# Design review: a nanobody against a Cronobacter sakazakii N-acetyltransferase domain-containing protein

Target sequence: MATDGVQPDDLHRRLCERGYSAVVVNANDAPVGFINGDYIDGALHILGVAVKRDCQGMGLGKRLMADAIRHAREKQLTALTLTTFRNVPWNQPFYARLGFSVISEADMPDALARLLDEEAAHGFARDSRCAMRLSL

Starting nanobody: QVKLQESGGGLVQPGESLTLSCAVSVRTLEFYNLGWYRQAPGKQREMVASIDIFDDTDYLDSVKGRFTVSRDNTKNTVKLQMNSLKPEDTAIYYCNAGEVRIDPKLNYWGQGTQVTVSS

The site spanned strands, helices and loops of the target. The nanobody's CDR2 began against target P31 to F34 and A50 to R53, while CDR3 reached target F34, N36, E119, H122, F124 and R129. Numbering is sequential along each chain and follows no antibody scheme. All structures and outcomes here were computed, and none was measured.

## 1. I53L/F54N

The CDR2 swaps I53L/F54N were predicted to destabilize the complex severely. Binder I53 had rested on target F34, and binder F54 had lain against target P31 to G33 and A50 to K52. The variant could not be placed reliably. A small, polar asparagine would probably cover that surface poorly, though this step did not separate the swaps.

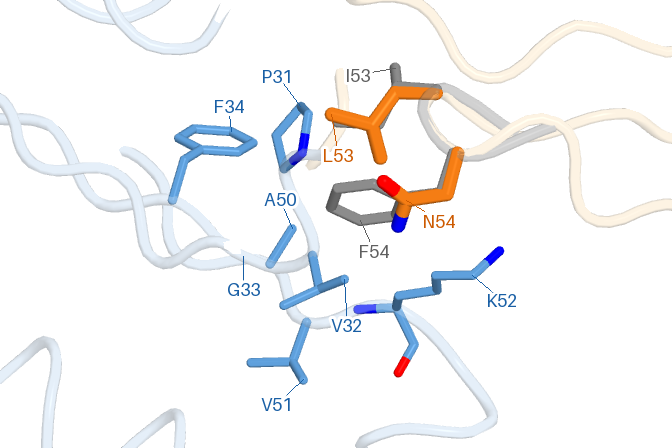
I53L/F54N laid onto the earlier pose, with old side chains gray, new ones orange, and target residues including P31, F34, A50 and K52 blue. Here and below, any dashes link polar atoms that lie close in one sampled model; the text counts only contacts that most of the models share.

## 2. E99R

Computed binding went down with E99R in CDR3. The glutamate had held no consistent target contact, and the arginine variant had no dependable pose, so the contacts did not explain the cost of this charge reversal.

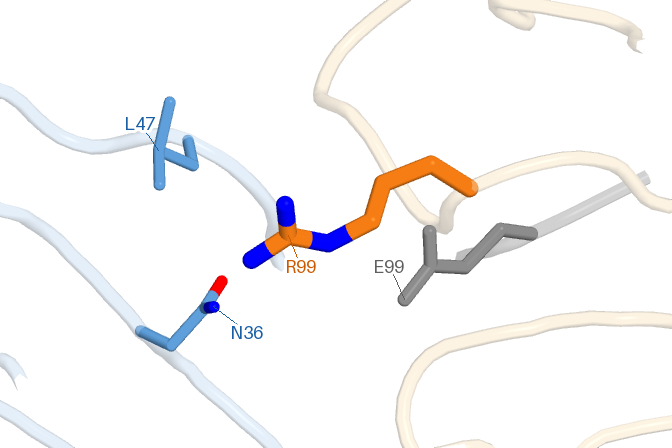
E99R with target N36 and L47.

## 3. F31Y/I102F

F31Y/I102F scored far below the starting design. Binder F31, in CDR1, had lacked a steady partner, while I102, in CDR3, had only grazed target L47. Both swaps added bulk, and the variant's placement was uncertain. Crowding was possible, but could not be assigned to either position.

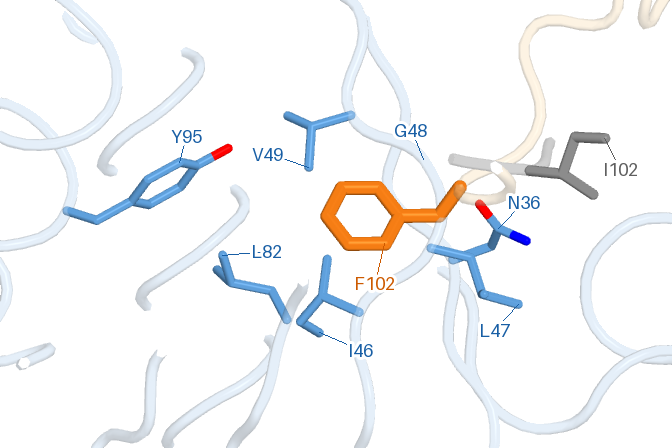
I102F laid onto the earlier pose, near target I46 to V49, L82 and Y95.

## 4. D58L/V100Y

With D58L/V100Y, computed binding went down sharply. Binder D58 had formed a salt bridge with target R53, and binder V100 had leaned on target F34. No trustworthy pose emerged. Leucine cannot keep the charge pair, and tyrosine may have been too large for the valine's space.

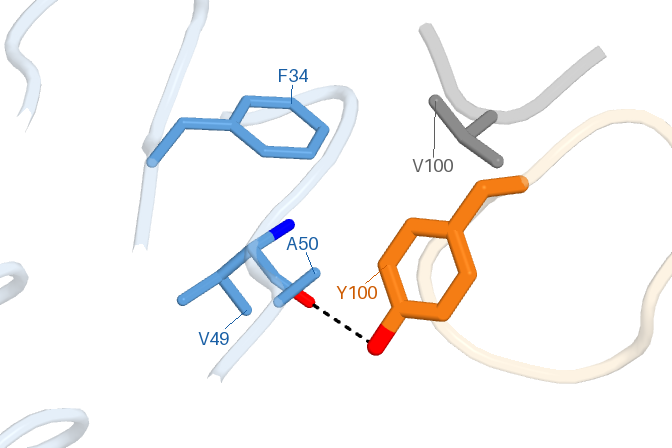
V100Y with target F34, V49 and A50.

## 5. R101K/D103E

The charge-preserving CDR3 swaps R101K/D103E were predicted to destabilize the complex greatly. The backbone of binder R101 had hydrogen-bonded to target N36, and binder D103 had paired with target R129. The variant found no clear position, which suggested that length or shape mattered beyond charge for at least one of these residues.

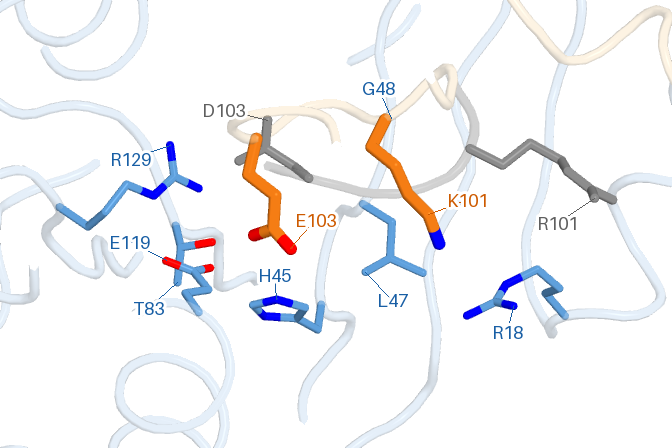
R101K/D103E laid onto the earlier pose, with target residues including L47, E119 and R129.

## 6. I53L

On its own, I53L scored far below the starting design. Isoleucine had contacted target F34, whereas the leucine variant could not be confidently docked. The two are equally large and both hydrophobic, so branching was the likely issue. This swap was enough for a loss like that in step 1, leaving the effect of F54N unknown.

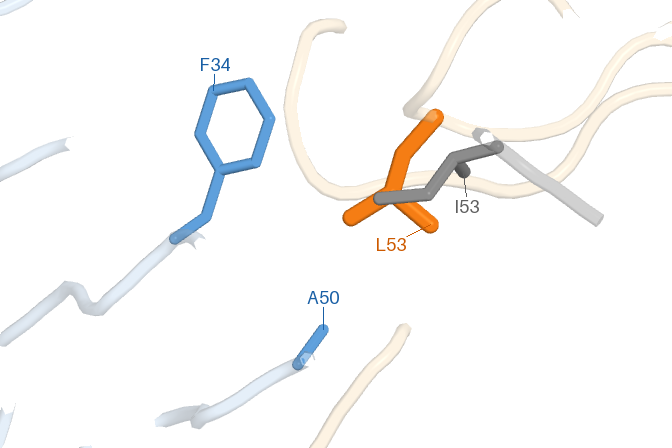
I53L with target F34 and A50.

## 7. T57S/D58A

Computed binding fell with T57S/D58A in CDR2. Both binder residues had engaged target R53, T57 through a backbone hydrogen bond and D58 through a salt bridge. Serine could in principle keep the backbone bond, making the lost charge a plausible cause, but the swaps came together and the new pose was unreliable.

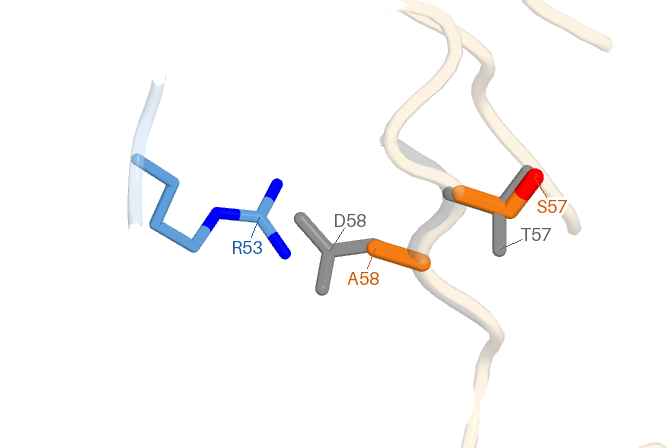
T57S/D58A laid onto the earlier pose, beside target R53.

## 8. V100I

V100I was predicted to destabilize the complex strongly. The valine had sat against target F34, and with just one more carbon the nanobody lost its well-defined placement. This pointed to tight space at binder position 100, consistent with the tyrosine variant in step 4.

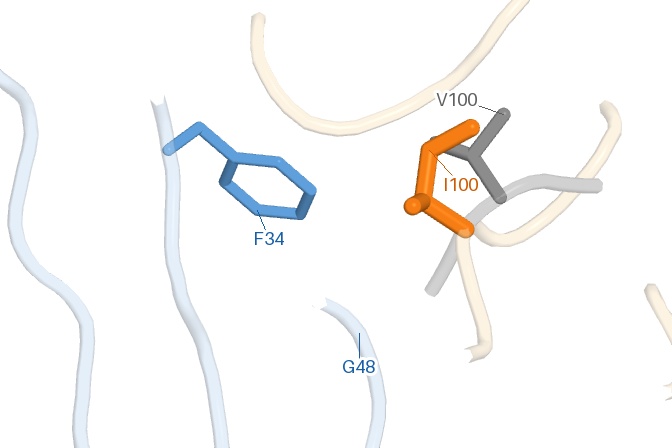
V100I with target F34 and G48.

## 9. E30R/K105S

E30R/K105S scored above the start and became the working design. In CDR1, E30 had lacked a steady contact, and R30 merely brushed target F34. In CDR3, S105 skimmed target F124 as the lysine had.

The larger changes came elsewhere as the pose shifted. Binder F31 settled against target N36, and binder R101 and I102 against target L47 and I46, respectively. Meanwhile, binder F54 lost its backbone hydrogen bond to target K52, and binder D56 lost its hold on target R53. The gain may have come from this reseating, with neither swap separately credited.

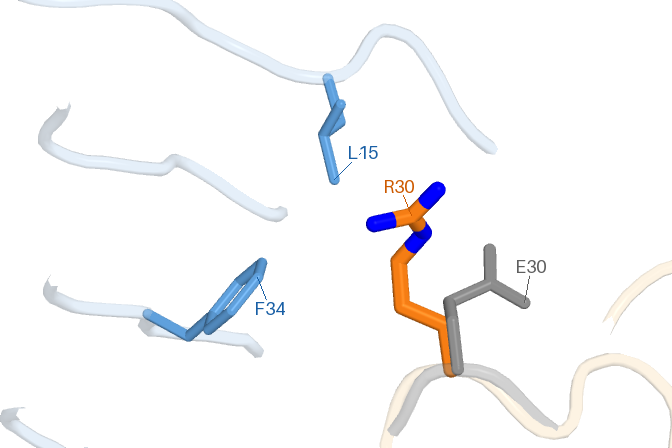
E30R with target L15 and F34, the old binder laid onto the new pose.

## 10. F54V/I102L

Adding F54V/I102L to the new working design sent computed binding steeply down. Binder F54 had covered target P31 to F34 and A50 to K52. Binder I102 had nestled among target I46, G48, L82 and Y95, with a backbone-to-backbone hydrogen bond to L47. The variant's pose was unresolved. Valine probably covered less than the ring, and leucine may have fitted differently, so either could have contributed.

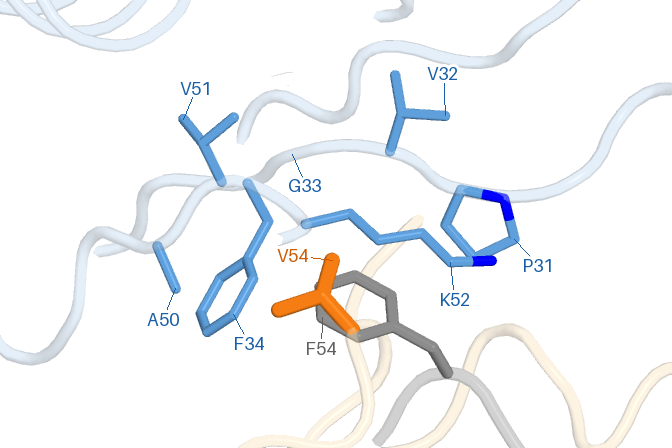
F54V with target P31 to F34 and A50 to K52.

## 11. R27I/R101K

R27I/R101K scored far below the working design. Binder R27, in CDR1, had made only glancing contact with target R18, while binder R101 had lain along target L47. No convincing pose remained. Both variants containing R101K fared badly, which cast suspicion on lysine without isolating it.

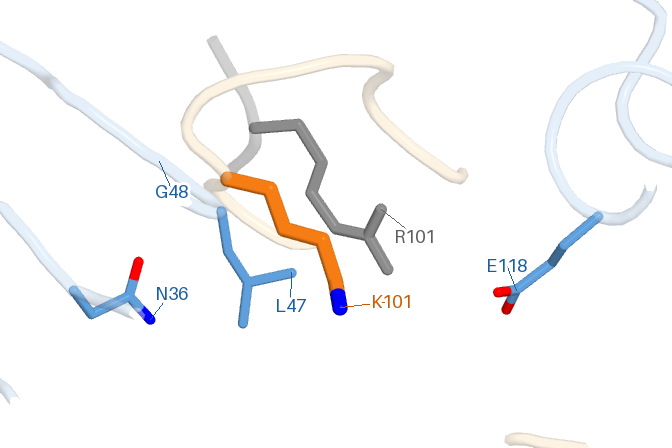
R101K laid onto the earlier pose, with target N36, L47, G48 and E118.

## 12. R101S

The single swap R101S was predicted to destabilize the complex severely. Arginine had contacted target L47, and the serine variant could not be placed with confidence. Serine was probably too short for that contact. The lysine variants hinted that arginine's flat, charged tip also mattered.

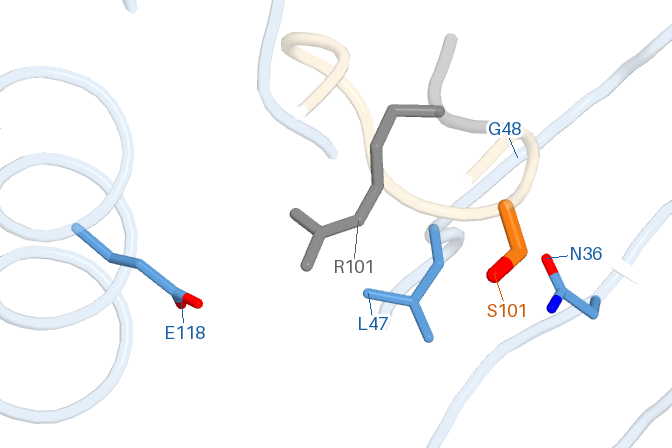
R101S laid onto the earlier pose, with target N36, L47, G48 and E118.

## 13. P104I

Computed binding went up greatly with P104I in CDR3, and the swap joined E30R/K105S in the working design. Proline had contacted target F85 and F124. Isoleucine kept both and also reached target E119 and R129.

Nearby, binder I102 gained contact with target V49 and a backbone hydrogen bond to target R129, although binder D103 gave up packing against target T84 and a hydrogen bond to the F85 backbone. Isoleucine likely filled this partly aromatic patch better, and removing proline's ring may have let the loop adjust.

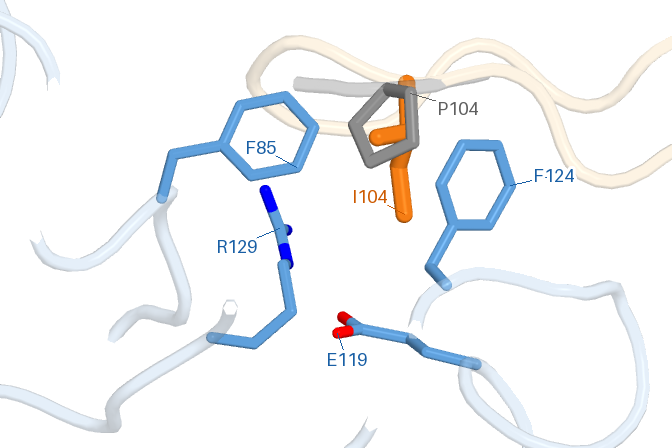
P104I with target F85, E119, F124 and R129.

## 14. I53T/I104P

I53T/I104P scored far below the working design. Binder T53 still met target F34, but the restored proline reached only target F85 and F124. The pose moved, breaking the salt bridge from binder R101 to target E118 and the contact from binder I102 to target G48. Binder E99 also left the like-charged E118, evidently without compensating. Given step 13, the reversion probably explained much of the loss, while threonine's share remained unknown.

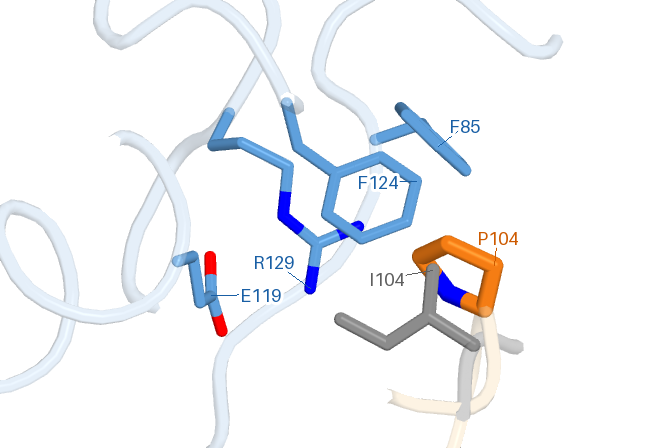
I104P with target F85, E119, F124 and R129.

## 15. D103G/Y108F

With the CDR3 swaps D103G/Y108F, computed binding went down. Binder D103 had hydrogen-bonded to target T84 and N91, rested against F85 and formed a salt bridge with R129. Glycine kept only faint contact with F85 and R129. Binder F108 stayed against target H122 but lacked the hydroxyl that had bonded to target E118. Lost polar contacts at either position could have explained the drop.

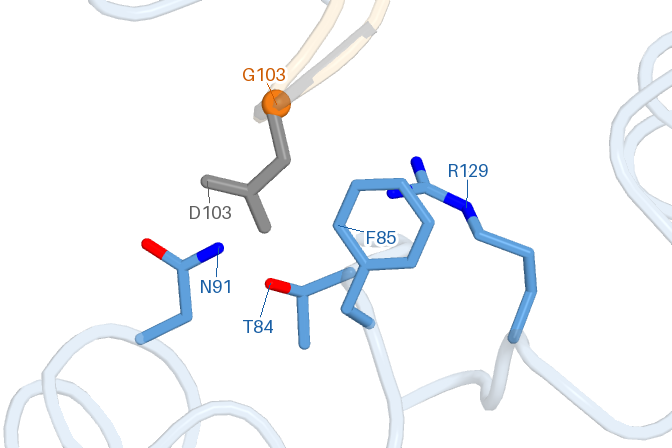
D103G with target T84, F85, N91 and R129.

## The resulting design and what the target wants

The best design came from step 13, carried E30R/K105S/P104I, and scored far above the start with a confidently predicted interface.

Final sequence: QVKLQESGGGLVQPGESLTLSCAVSVRTLRFYNLGWYRQAPGKQREMVASIDIFDDTDYLDSVKGRFTVSRDNTKNTVKLQMNSLKPEDTAIYYCNAGEVRIDISLNYWGQGTQVTVSS

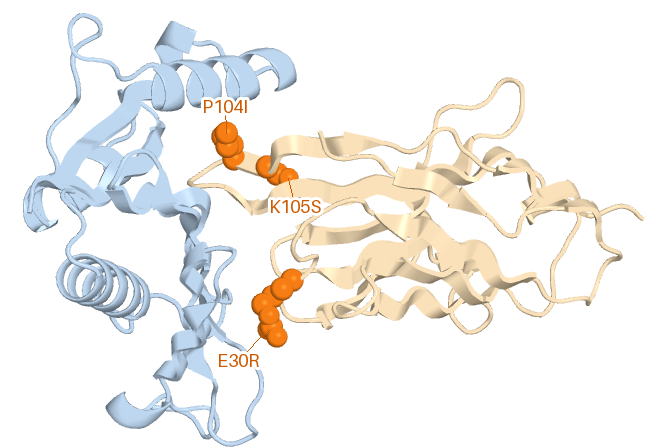
The whole final complex, with the target pale blue, the binder pale orange and the side chains from E30R/K105S/P104I as orange spheres.

The predictions favored closely fitted hydrophobic side chains: binder I53 against target F34, the binder F54 ring across target P31 to G33 and A50 to K52, a compact V100, and binder I102 along the target's L47 strand. The clearest gain was isoleucine over proline at binder position 104, beside target F85 and F124.

Around these, they favored arginine at binder 101 for target L47 and E118, and the R30/S105 pair. Binder D103 and Y108 supplied modelled polar contacts, though they, like F54 and I102, were changed only alongside other residues.

The predictions argued against leucine at binder 53, arginine at 99, extra bulk at 100 and a short side chain at 101. Even conservative swaps beside target F34 carried large computed penalties, so side-chain shape there appeared to matter more than hydrophobicity alone.